Interviewer: The target is a plasmid stabilization system protein from Cyanobacteriota: MSYSVEFTLDATAEIEALTPTIQERILRKVRWLLDNFEQVNHQALSANLSGLFKLRVGDYRVIYSFVITEKRIIIHKVGHRSSIYS

The starting nanobody, numbered sequentially along its chain, is: EVQLVESGGGLVQPGGSLTLSCAASGSSFLLLTMAWYRQAPGKKRELVAGISPLGFTKYMDSVKGRFTISRDNAKNSVYLQMNSLRAEDTAVYYCTATKINTKPGGEYDYWGQGTLVTVSS

Designer: All structures and outcomes here are a model's predictions, plausible but never measured.

Interviewer: The first step pairs K99H with T102Y in the binder's CDR3. K99 forms a salt bridge with target E16, while T102 has no lasting contact.

Designer: Predicted binding is about the same, so the start remains the reference, our best design so far. H99 only grazes E16, Y102 finds no partner, and binder L54 loses target V5. The salt bridge may contribute little.

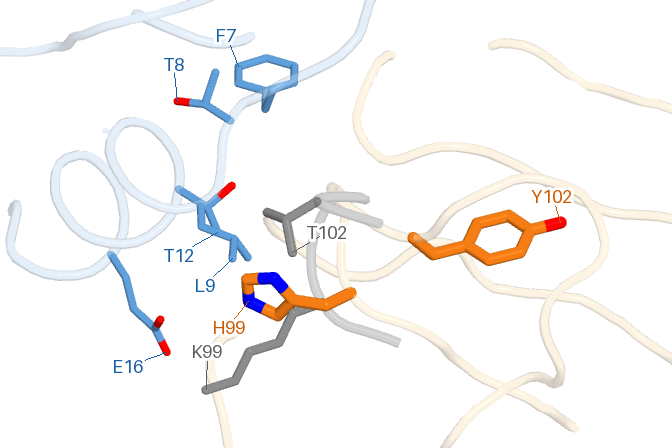
K99H and T102Y near target F7, T12 and E16, with old side chains gray, new ones orange and target residues blue. Throughout, dashed lines are the polar contacts of just the one model drawn; the text goes by what most predictions agree on, which may be fewer bonds.

Interviewer: What about L30Y in CDR1, where the leucine rests against target P20?

Designer: It is predicted to bind far more weakly, with no reliable placement on the target. The aromatic ring may be too bulky there.

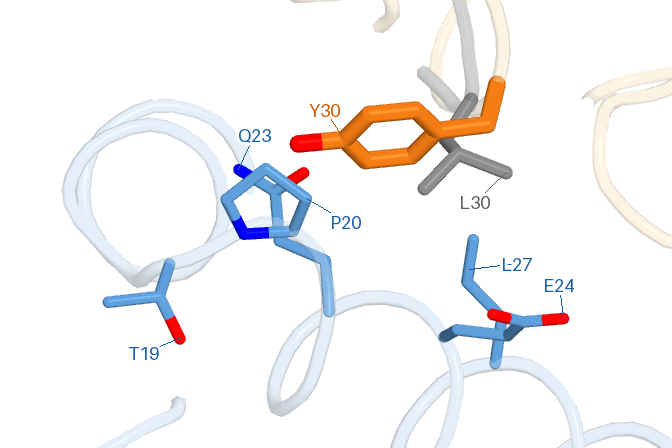
L30Y overlaid on the reference pose, near target P20, Q23 and E24.

Interviewer: Its neighbor L31 touches target I15, E16 and Q23. What does L31N do?

Designer: That substitution is predicted to destabilize the complex severely, leaving the pose uncertain. A polar amide is probably a poor replacement for leucine against these helical residues.

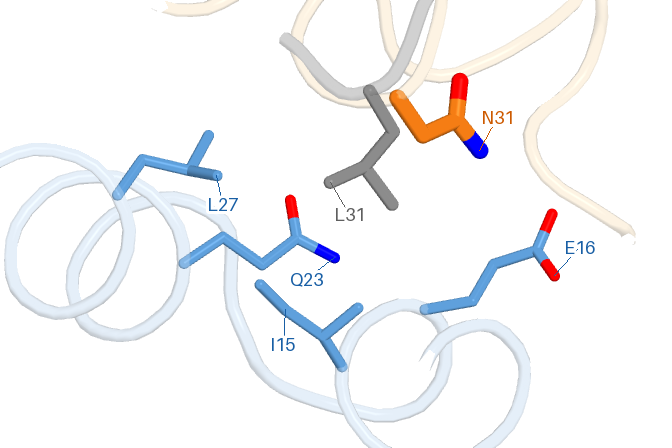
L31N overlaid on the reference pose, near target I15, E16 and Q23.

Interviewer: In CDR3, I100 lies against target F7 and T12. How does I100T fare?

Designer: It is predicted to weaken binding. The new contacts are unclear, but the smaller, more polar threonine probably covers the F7 ring less well.

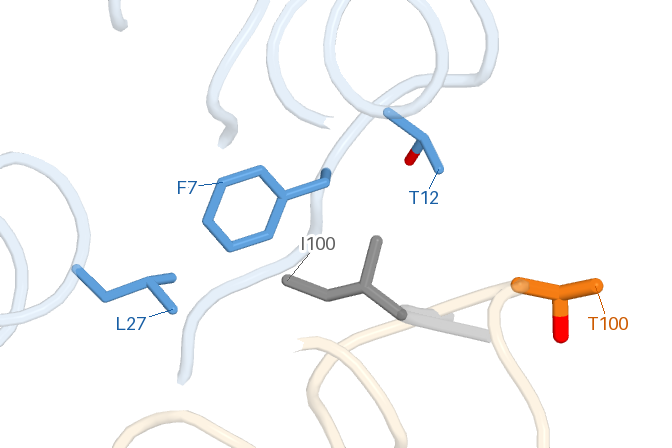
I100T overlaid on the reference pose, near target F7, T12 and L27.

Interviewer: And I100Y, at that same contact with target F7 and T12?

Designer: Weaker binding is predicted again, without a dependable pose. Since both a smaller and a larger residue lose, isoleucine's shape and nonpolar character may both matter.

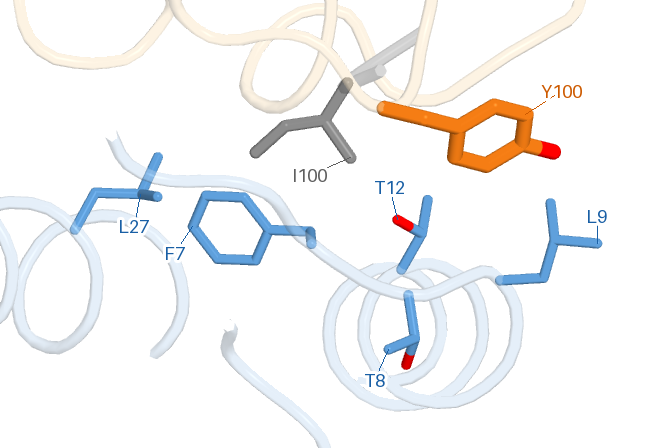
I100Y near target F7, L9 and T12.

Interviewer: Back beside target P20, what happens with binder L30K?

Designer: The variant is predicted to bind more weakly, and its placement is unresolved. Charged lysine probably matches the nonpolar proline ring less well than leucine does. The start is still the reference.

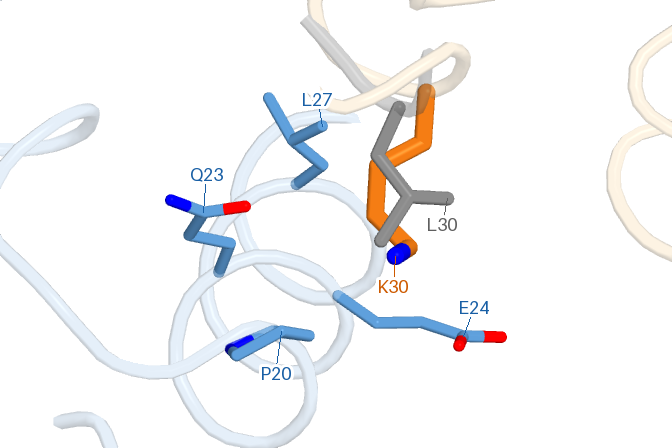
L30K near target P20, Q23 and E24.

Interviewer: S52D changes a CDR2 serine that has no consistent contact with the target.

Designer: It is predicted to stabilize the complex greatly and becomes the reference. The aspartate has no steady partner either, so direct contacts do not explain the gain.

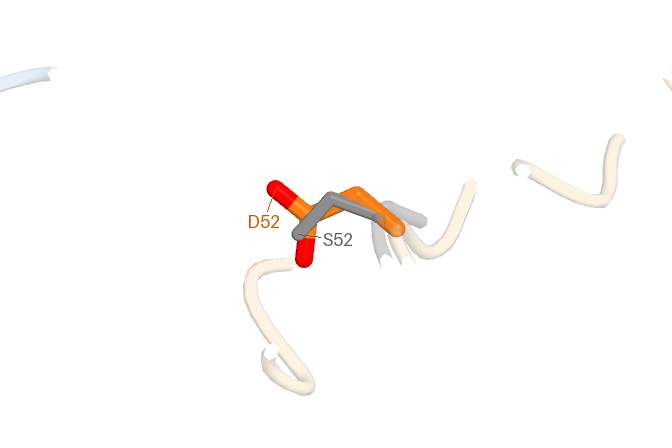
S52D, with no target residue close enough to draw.

Interviewer: Next come L31F and N101S together. Binder L31 sits against target I15, E16 and Q23, while N101 in CDR3 skims target F7, L9 and T12.

Designer: The pair is predicted to weaken binding sharply, and no trustworthy pose emerges. Phenylalanine may crowd a site that fits leucine, although N101S could share the blame.

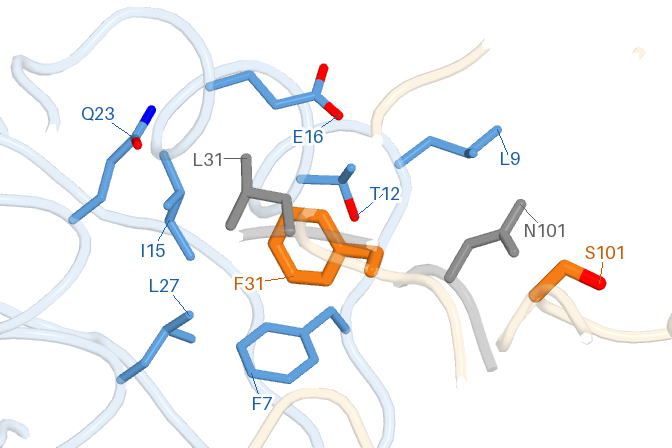
L31F and N101S near target L9, T12, I15, E16 and Q23.

Interviewer: What about T33N with P53V? T33 in CDR1 makes no regular contact, and P53 in CDR2 leans on target L27.

Designer: This variant is predicted to bind more tightly, so both substitutions enter the reference. V53 keeps the L27 contact, and N33 stays unengaged. Binder N101 now packs against target L9, while binder L30 loses target E24. The loops may settle differently, but neither substitution can be credited alone.

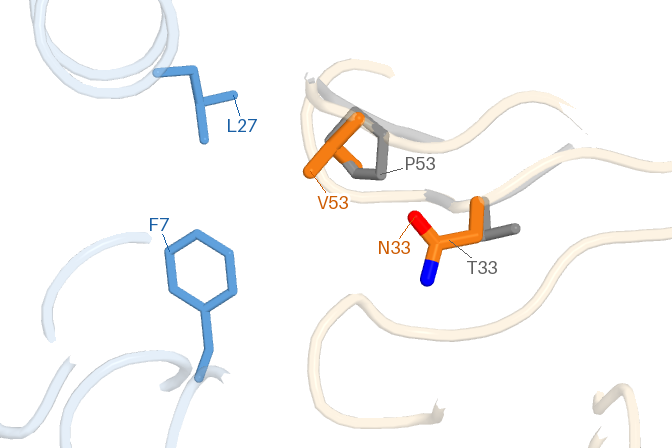
T33N and P53V with target F7 and L27.

Interviewer: Now take L54E with F56L in CDR2. L54 contacts target V5, L27, V30 and R31, with a backbone hydrogen bond to R31. F56 covers target R31 and L34.

Designer: Together they are predicted to destabilize the complex greatly. The pose is uncertain, but burying a carboxylate among nonpolar side chains is a likely cost. The effect of F56L cannot be separated out.

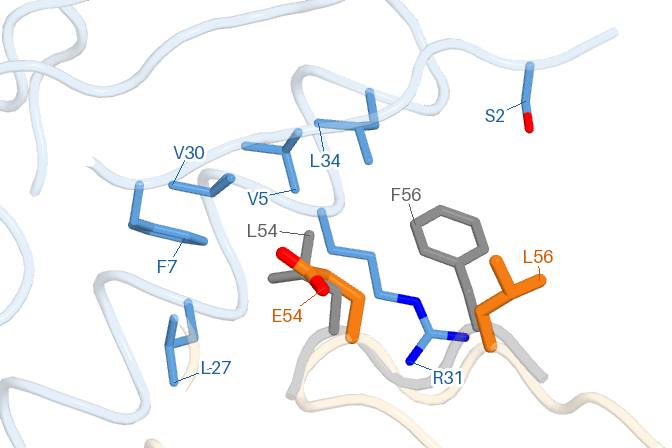
L54E and F56L near target V5, L27, V30, R31 and L34.

Interviewer: And F56V alone, removing the ring that touches target R31 and L34?

Designer: That is predicted to strengthen binding, and it is carried forward. Valine keeps R31 and gives up L34, which suggests that a compact side chain is enough here.

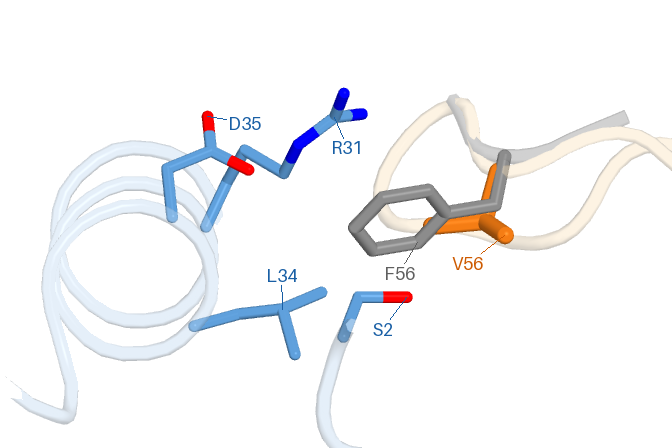
F56V near target R31, L34 and D35.

Interviewer: The next step combines K99H and I100Q. In this reference, binder K99 no longer has a steady partner, while I100 still meets target F7 and T12.

Designer: Much weaker binding is predicted. H99 stays free, and Q100 touches F7 and hydrogen-bonds to T12. Binder V53 and N101 lose target L27 and T12 respectively, and binder L30 trades target P20 for Q23. The new hydrogen bond apparently cannot repay the lost packing, though neither substitution is isolated.

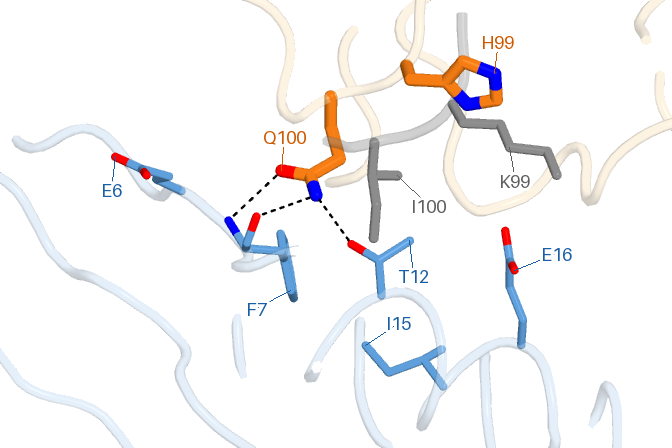
K99H and I100Q near target F7, T12 and E16.

Interviewer: What of L54V with G55D? Binder L54 nestles among target V5, L27, V30 and R31, and binder G55 just brushes R31.

Designer: They are predicted to destabilize the complex. V54 exchanges target V5 for L34 and keeps its other contacts, D55 adds a backbone hydrogen bond to R31, and binder V53 reaches target F7. Valine's shorter reach may be the cost, or perhaps the loss of glycine's flexibility.

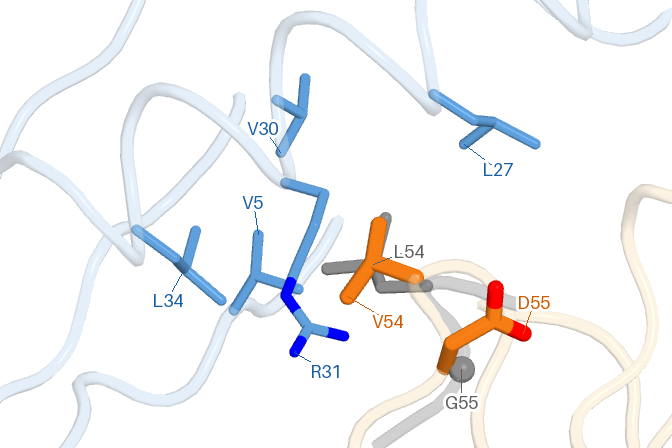
L54V and G55D near target V5, L27, V30, R31 and L34.

Interviewer: E107G removes a CDR3 side chain with no persistent target contact.

Designer: Predicted binding is essentially unchanged, and the reference stays. Glycine makes no steady contact either, as fits a position outside the interface.

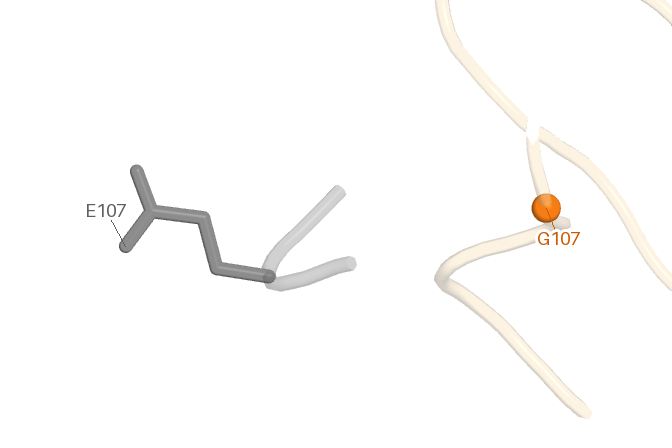
E107G with the old binder overlaid on the new pose and no target residue close enough to draw.

Interviewer: How about L54N alone, replacing the leucine against target V5, L27, V30 and R31?

Designer: It is predicted to bind far more weakly. The pose shifts, with N54 touching target S4 and hydrogen-bonding to the backbone of V5. Binder L30 and L31 change some partners, and binder V53 loses target L27. The leucine probably anchors CDR2 in a way the polar amide cannot.

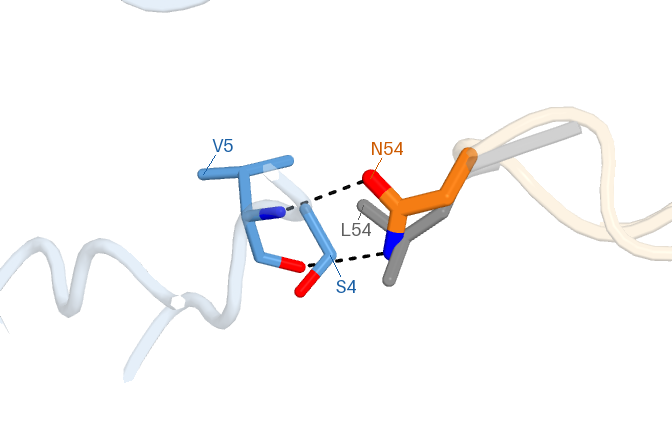
L54N near target S4 and V5, with the old binder overlaid on the new pose.

Interviewer: And G55E, where the binder's glycine lightly touches target R31?

Designer: The predicted stability holds level, so the reference keeps glycine. Glutamate also only grazes R31, so the opposite charges seem to form no useful pair.

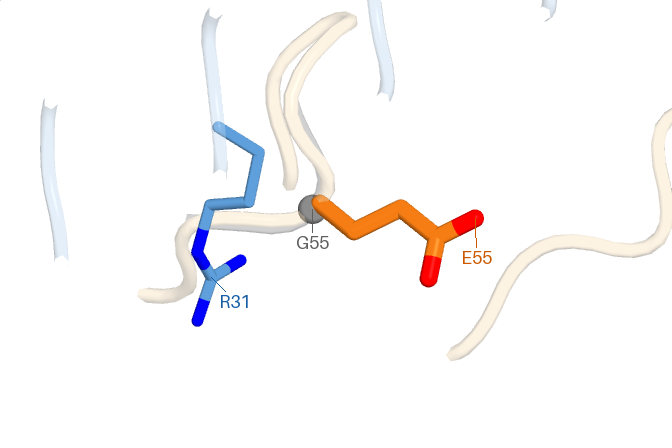
G55E beside target R31.

Interviewer: T98G changes a CDR3 threonine that does not steadily engage the target.

Designer: It is predicted to strengthen binding and joins the reference. G98 has no steady contact either, so the cause is unclear. Glycine might let the loop adopt a more comfortable shape.

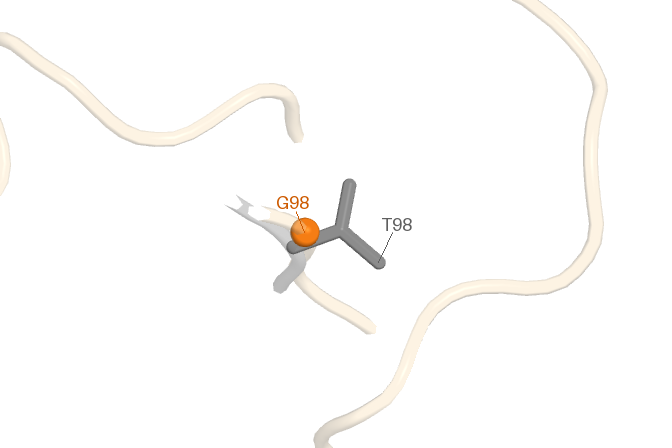
T98G, with no target residue close enough to draw.

Interviewer: Which design comes out best overall?

Designer: The one carrying T33N, S52D, P53V, F56V and T98G. It has a confidently modelled interface and is predicted to bind far more tightly than the start: EVQLVESGGGLVQPGGSLTLSCAASGSSFLLLNMAWYRQAPGKKRELVAGIDVLGVTKYMDSVKGRFTISRDNAKNSVYLQMNSLRAEDTAVYYCTAGKINTKPGGEYDYWGQGTLVTVSS

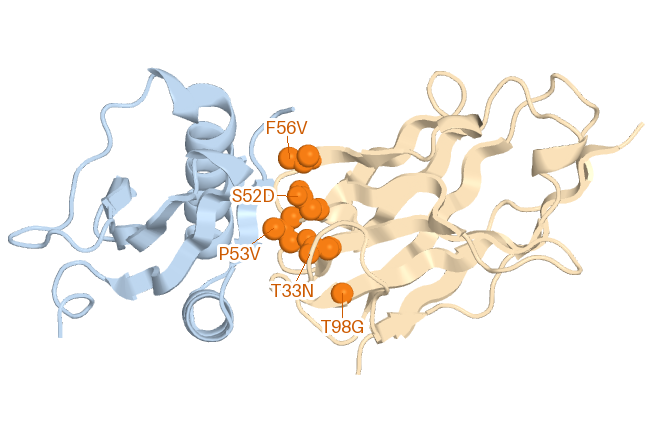
The final complex, with the target pale blue, the binder pale orange and side chains that differ from the start as orange spheres.

Interviewer: So what does this target want from a binder?

Designer: The predictions favor well-fitted aliphatic side chains on all three loops. In CDR1, that means L30 against target Q23 and E24, and L31 against target I15, E16 and Q23. In CDR2, L54 spans target V5, L27, V30 and R31, flanked by V53 on L27 and V56 on R31. In CDR3, I100 covers target F7 and T12, with polar N101 alongside on target L9 and T12.

They also favor aspartate at binder position 52 and glycine at 98, although neither steadily touches the target. They argue against polar or charged replacements at binder positions 30, 31, 54 and 100, against aromatic bulk at 30, 100 and probably 31, and against giving up nonpolar packing to gain a hydrogen bond.